# Residue replacements in a nanobody against a DUF7352 protein

The target was a DUF7352 domain-containing protein from Actinomycetes.

Target sequence: MTRAIHRYEVPVDDCWHAVDLTGEIVHVDSRSMHTVEIWAIHGPGEPTRRGFRVYGTGHPIPDDAIHVGTAIPPGGQLVWHLLELPETT

Starting nanobody, numbered sequentially along the chain: EVQLLESGGGEVQPGGSLRLSCAASGFTFSRSMMSWYRQAPGKQREWVSVILRGGTTYYAESVKGRFTISRDNAKNTLYLQMSSLRAEDTAVYYCAKAGWDGGKYPSDDDFYWGQGTLVTVKP

A model of the two together, with the target as the first chain:
Amino acid sequence: MTRAIHRYEVPVDDCWHAVDLTGEIVHVDSRSMHTVEIWAIHGPGEPTRRGFRVYGTGHPIPDDAIHVGTAIPPGGQLVWHLLELPETT
Amino acid sequence: EVQLLESGGGEVQPGGSLRLSCAASGFTFSRSMMSWYRQAPGKQREWVSVILRGGTTYYAESVKGRFTISRDNAKNTLYLQMSSLRAEDTAVYYCAKAGWDGGKYPSDDDFYWGQGTLVTVKP
């Protein structure tokens, strides 16, 4: 059984983005103004398709969205929050 | 090649208004995050505002309520409407496009900047 931490990207673009994950998200950060990054444990098993969107501070979010992490891109004055929309089955 | 050309700067009295424009070419403007920055003499360049591809906007606290960023995707033009101008708004204003999509992380060299347009708010 082999596990590793993989990196995934979420563009900052007013859209929801699907990411296929097998494990827990362990870090969220941003090294550029236009992208938020997810680090998650990747391992054996079926991936789950999960939906993410980036919101800036003060931008209204959906009532059922779940906060995943917050990142401060370069420059320090702008703050990105990564939200997940729960699976509705 | 990305090209950004700012215009609309000038001298204005305190409390006055100016509208800055940025003509863009060499990329798909409608899909791009676009920003304004400014640099006062002797100071570091600071972020002013950003507009996302879907039209959502964010502002630095120092300009919130006074400045409005907008875009016209048909004209490939970014705007900054400035009102209630103050002496501390005096700066060279730059239009900026963050580096292209990049599955890799952009460095500062991946930002594209215009030449800037000077705004002077007289005391």

All structures here were predicted, and every statement about binding came from a computed assessment of their interfaces rather than from measurement.

## 1. L52Y

Binder L52, in CDR2, rested against target V12 and D14. With tyrosine there, predicted affinity was lower, and the starting sequence remained the template. The variant could not be placed reliably on the target, so its contacts were unknown. The aromatic ring may have been too large for the space beside this target loop.

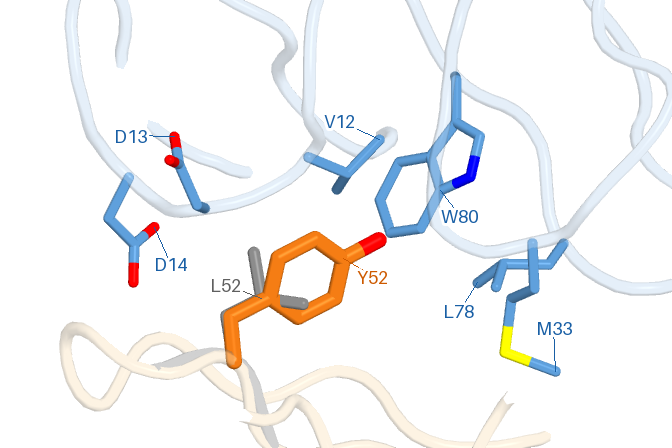
L52Y laid onto the earlier pose near target V12, D13 and D14, with the old side chain gray, the new one orange and target residues blue. Each close-up shows one of several predicted models, with close polar atoms joined by dashes; the text follows the consensus of the predictions, so the two can differ.

## 2. G54Y

G54 in the binder's CDR2 hydrogen-bonded through its backbone to target D14. Computed binding was about the same with tyrosine, and the replacement was not kept. Y54 preserved that bond and leaned on target D14 and C15, while binder W100 reached target H34. However, binder R53 lost its salt bridge to target D13, so gains and losses may have cancelled.

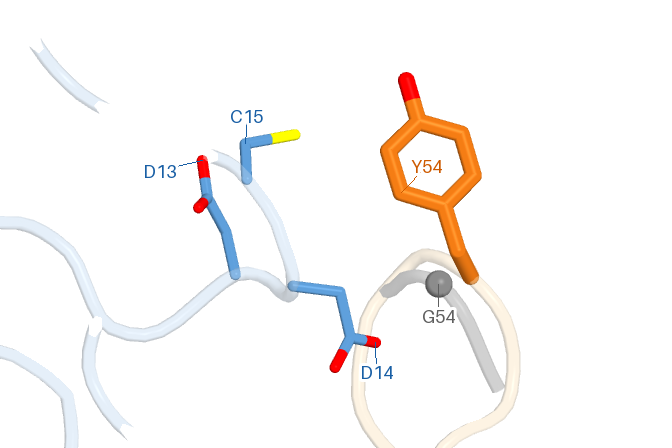
G54Y beside target D13, D14 and C15.

## 3. Y105K

Binder Y105, in CDR3, lay against target R7, R31 and E37 and hydrogen-bonded to the latter two. The lysine design came out roughly level with the template, which stayed unchanged. K105 had no persistent partner on the target, suggesting that the tyrosine's contacts had contributed little net benefit.

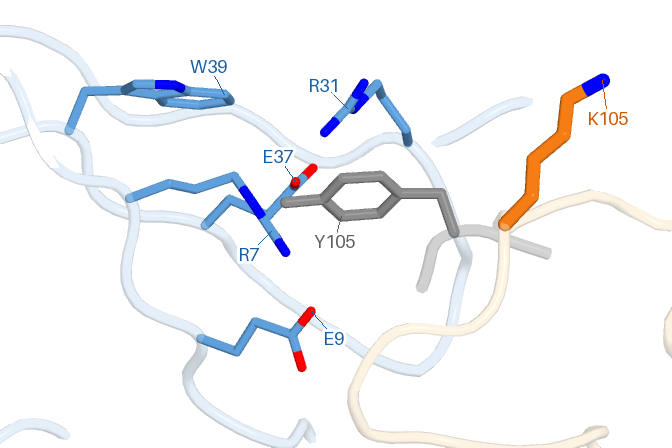
Y105K with target R7, E9, R31, E37 and W39.

## 4. G99P

G99, in the binder's CDR3, only grazed target H34. Proline was computed to be favorable, and this design became the template. P99 sat against H34, and binder framework residue E61 gained a backbone hydrogen bond to target Q77. Proline adds nonpolar surface and restricts the backbone, so it may have both filled a gap and steadied the loop.

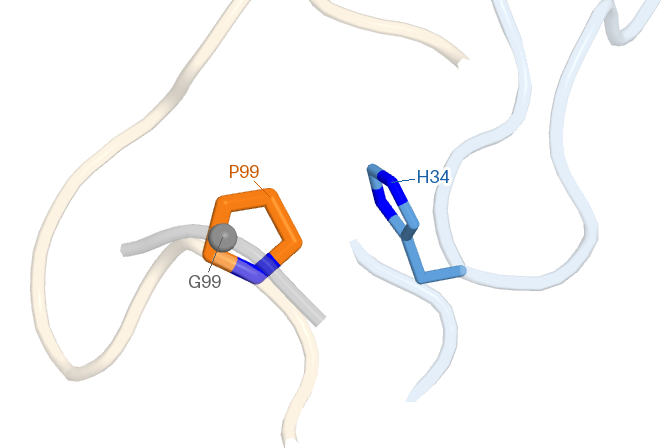
G99P next to target H34, with the old binder laid onto the new pose.

## 5. D110L

Binder D110, also in CDR3, made marginal contact with target H34. Computed binding went down with leucine. L110 found no lasting contact, and three interactions disappeared: binder R53 with target C15, binder E61 with target Q77, and binder F111 with target H34. The aspartate may therefore have mattered indirectly, by supporting the shape of CDR3.

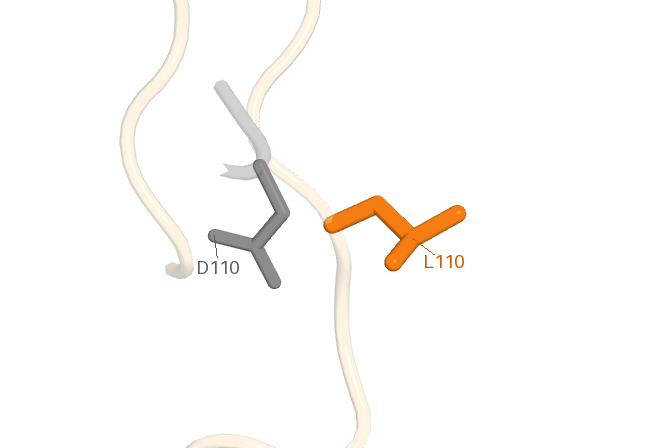
D110L with the old binder laid onto the new pose and no target residue near enough to draw.

## 6. G54H

Histidine replaced binder G54, whose backbone bonded to target D14. This design came out behind in the prediction. Like the earlier tyrosine, H54 kept the bond and touched target D14 and C15. Elsewhere, binder M33 lost target V12 and binder E61 lost its bond to target Q77, hinting that accommodating the ring shifted the nanobody.

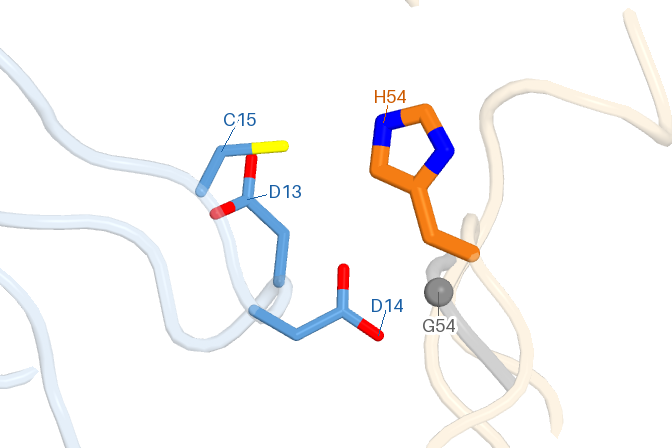
G54H beside target D13, D14 and C15.

## 7. T56R

Binder T56, in CDR2, hydrogen-bonded to target D14 through both backbone and side chain, and touched target H59. The arginine design was expected to be a much weaker binder. It yielded no trustworthy pose. A long cationic side chain probably could not reproduce the close hydroxyl bond, even though D14 offered an opposite charge.

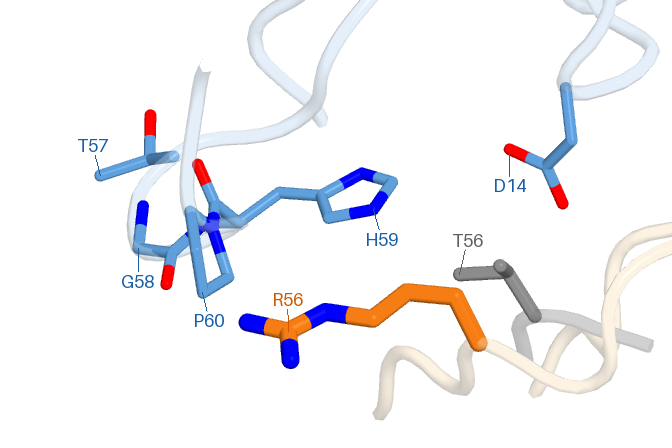
T56R near target D14, H59 and P60.

## 8. T56S

Serine replaced the same binder threonine, which lay between target D14 and H59. Predicted affinity was higher, and T56S joined G99P in the template. S56 kept both hydrogen bonds to D14 but no longer pressed against H59. The hydroxyl thus appeared to be the useful part, and the methyl group may have slightly crowded the site.

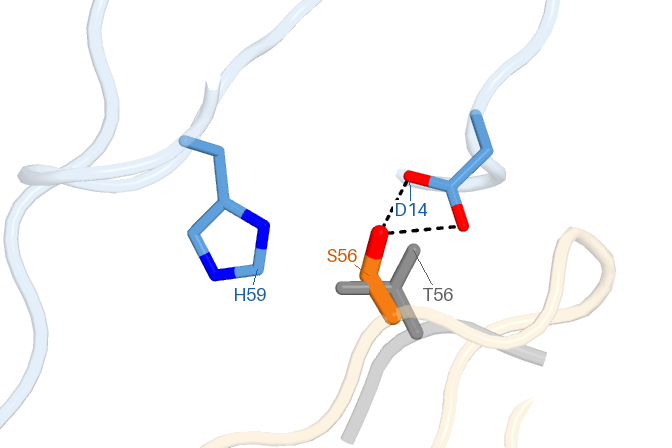
T56S with target D14 and H59.

## 9. P106L

P106, in the binder's CDR3, contacted target E37. Leucine was computed to be about neutral and was not carried forward. L106 lay against target E9, H34 and T35 instead. These neighbors are largely polar, which may be why placing a bigger hydrophobic group among them brought no clear benefit.

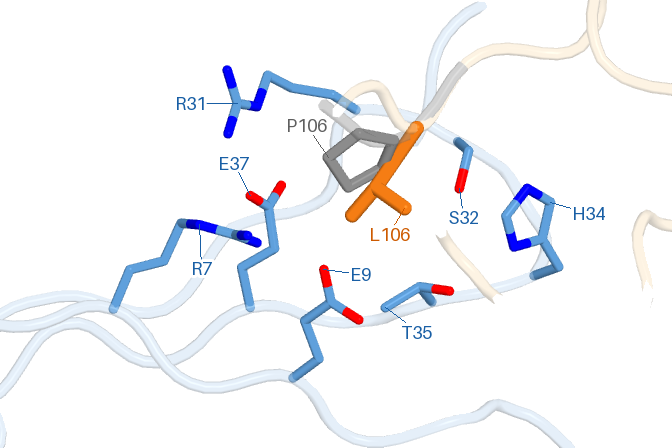
P106L among target E9, H34, T35 and E37.

## 10. D108E

Binder D108, in CDR3, touched target S32 and hydrogen-bonded to the backbone of target M33. Computed binding went down sharply with glutamate. E108 held no stable contact, binder W47 and V50 both lost target M33, and binder E61 lost its bond to target Q77. The charge was unchanged, so the extra methylene probably spoiled a geometry that had helped seat this template.

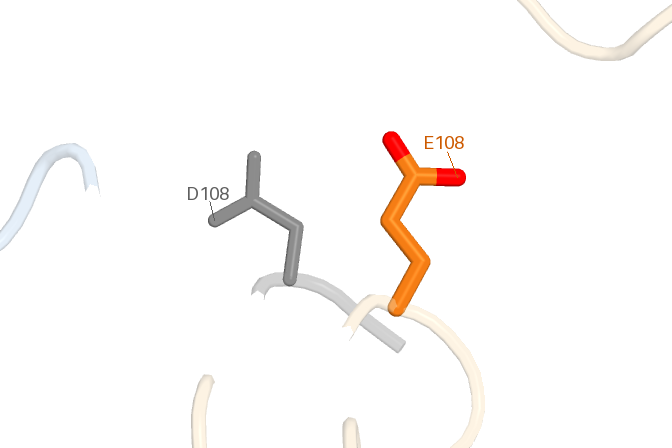
D108E with the old binder laid onto the new pose and no target residue within drawing range.

## 11. L52D

Aspartate replaced binder L52, which lay against target V12 and D14. Predicted affinity was far lower, and no dependable pose emerged. The replacement likely removed hydrophobic contact with V12 while placing a negative charge near target D13 and D14. Together with L52Y, this suggested a need for a nonpolar side chain of moderate size.

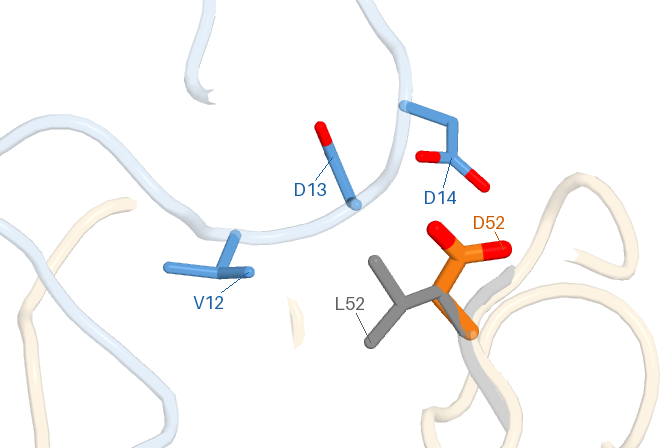
L52D laid onto the earlier pose beside target V12, D13 and D14.

## 12. G54I

In this template, the backbone of binder G54 bonded to target D14 and to the backbone of target D13. Isoleucine was computed to be strongly unfavorable, and the complex could not be modelled with confidence. Glycine permits turn conformations that β-branched residues tolerate especially poorly. That could explain why isoleucine fared worse than tyrosine or histidine, although each entered a different template.

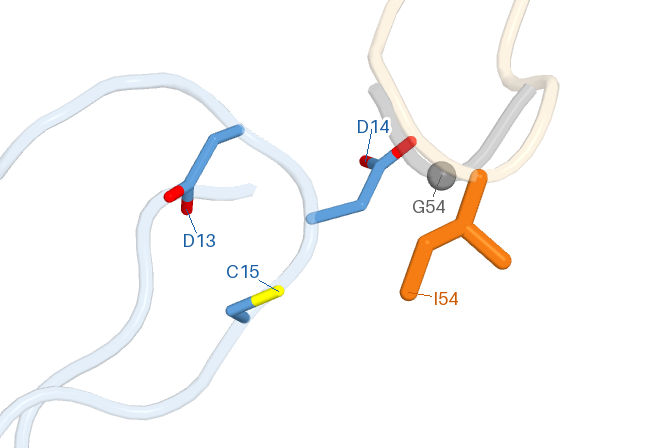
G54I beside target D13, D14 and C15.

## 13. S35R

Binder S35, in CDR1, just brushed target M33. The arginine design came out far behind in the prediction, with no reliable placement on the target. A plausible cause was that a bulky charged group intruded where the target's methionine nestled among nonpolar binder side chains.

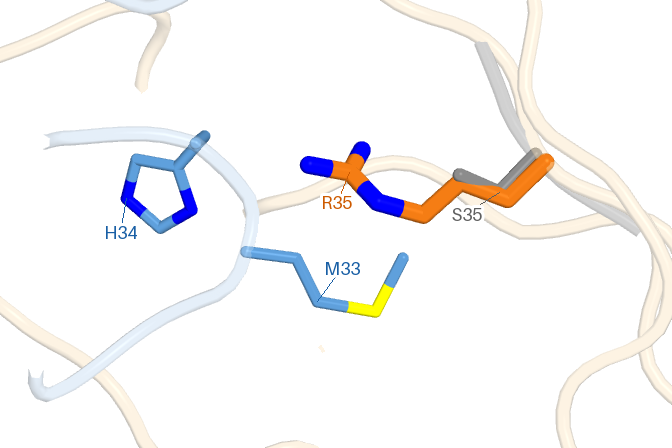
S35R near target M33 and H34.

## 14. R53M

R53, in the binder's CDR2, lay along target D13 and C15. The methionine design was expected to be a weaker binder. M53 retained D13 but not C15, and binder P106 lost target E37. Although this template showed no salt bridge at position 53, arginine's charge may still have suited the acidic loop, as may its longer reach.

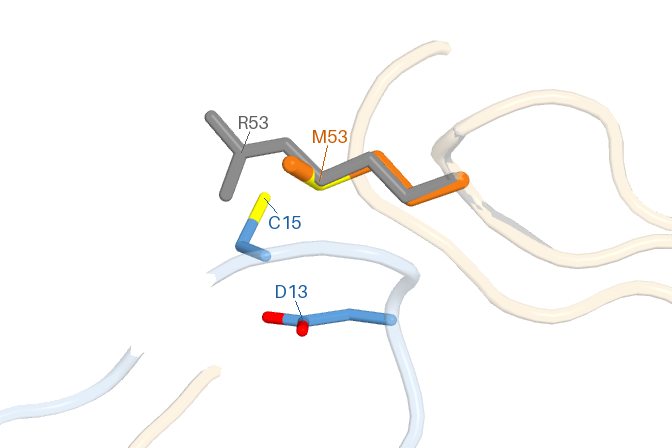
R53M with target D13 and C15.

## 15. F111Y

Binder F111, in CDR3, sat against target M33 and H34. Predicted affinity was lower with tyrosine. The ring kept both contacts, and binder T57 gained a backbone hydrogen bond to target H59 as binder E61 lost its own to target Q77. This exchange did not clearly explain the result, though partly burying the added hydroxyl may have carried a cost.

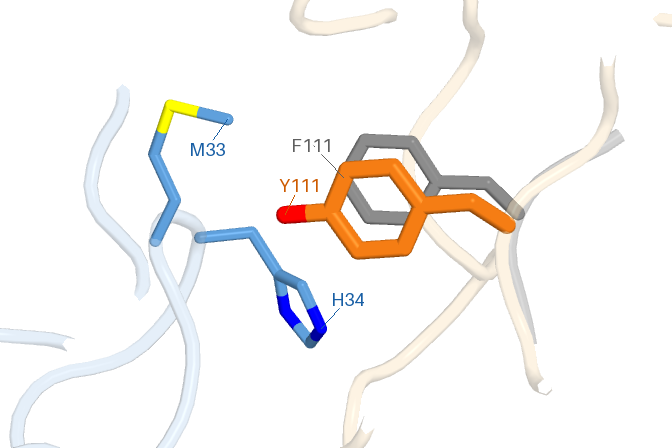
F111Y against target M33 and H34.

## 16. Y58V

Binder Y58, in CDR2, fitted against target G56, H59, L78 and W80 and hydrogen-bonded to the G56 backbone. Computed binding went down steeply with valine. The pose was too uncertain to interpret, but valine has neither the reach nor the hydroxyl of tyrosine, so the replacement probably removed a main anchor.

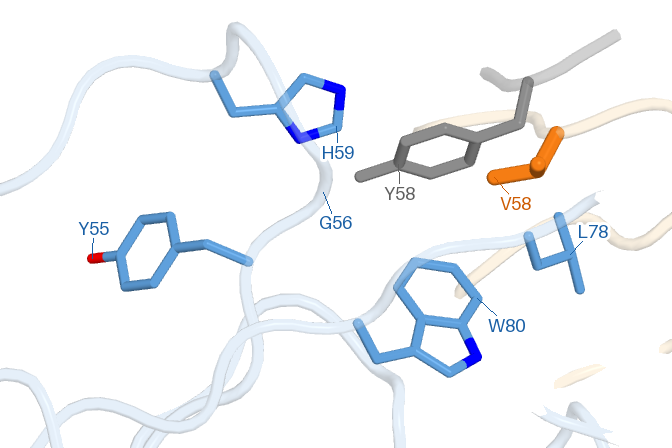
Y58V among target G56, H59, L78 and W80.

## 17. Y105K

Lysine again replaced binder Y105, which in the G99P+T56S template touched and hydrogen-bonded only to target R31. This design came out ahead in the prediction and was kept. K105 formed a salt bridge with target E9, binder W100 gained contact with target P11, and binder D109 hydrogen-bonded to target H34. Binder W47 lost target M33, and binder P106 lost target E37.

The same replacement had been neutral in design 3. The intervening changes may have positioned CDR3 so that lysine could reach E9, but no design separated the roles of G99P and T56S in that effect.

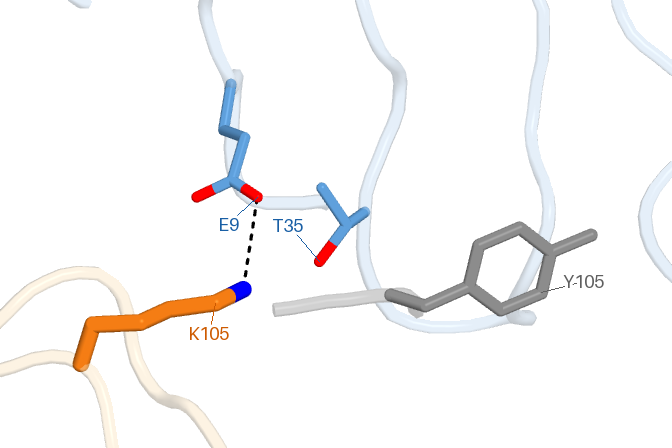
Y105K near target E9 and T35, with the old binder laid onto the new pose.

## The final design and what the predictions favored

The best design was T56S+G99P+Y105K. It had a confidently modelled interface and was expected to be a much stronger binder than the starting nanobody.

Final sequence: EVQLLESGGGEVQPGGSLRLSCAASGFTFSRSMMSWYRQAPGKQREWVSVILRGGSTYYAESVKGRFTISRDNAKNTLYLQMSSLRAEDTAVYYCAKAPWDGGKKPSDDDFYWGQGTLVTVKP

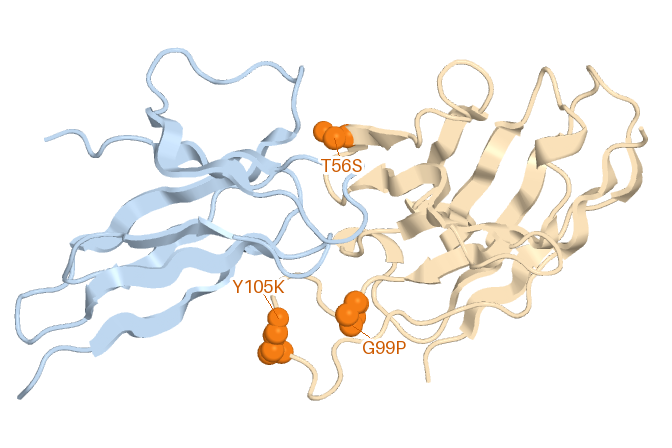
The final complex, with the target pale blue, the binder pale orange and side chains that differ from the start as orange spheres.

The predictions favored a CDR2 that fitted closely around the target's acidic V12–C15 loop. On the binder, that meant a medium-sized hydrophobic residue at 52, arginine at 53, glycine at 54 and a small hydroxyl side chain at 56, with the backbone of 54–56 bonding to target D14. Next to these, binder Y58 supplied a ring against target H59, L78 and W80 and a hydrogen bond to the target G56 backbone.

Around target M33 and H34, the preferred binder residues were proline at 99, phenylalanine at 111 and a small residue at 35, with binder M33, V50 and A98 completing the nonpolar surface. Lysine at binder 105 paired with target E9, but was computed to help only in the template carrying the other two replacements.

The predictions disfavored arginine at binder 35 or 56, an acid or aromatic ring at 52, isoleucine or histidine at 54, and a short side chain at 58. They also favored leaving the binder's aspartates at 108 and 110 alone, even though neither held a steady target contact in the final model. Added contacts alone did not raise predicted affinity, and replacements as conservative as D108E and F111Y lowered it.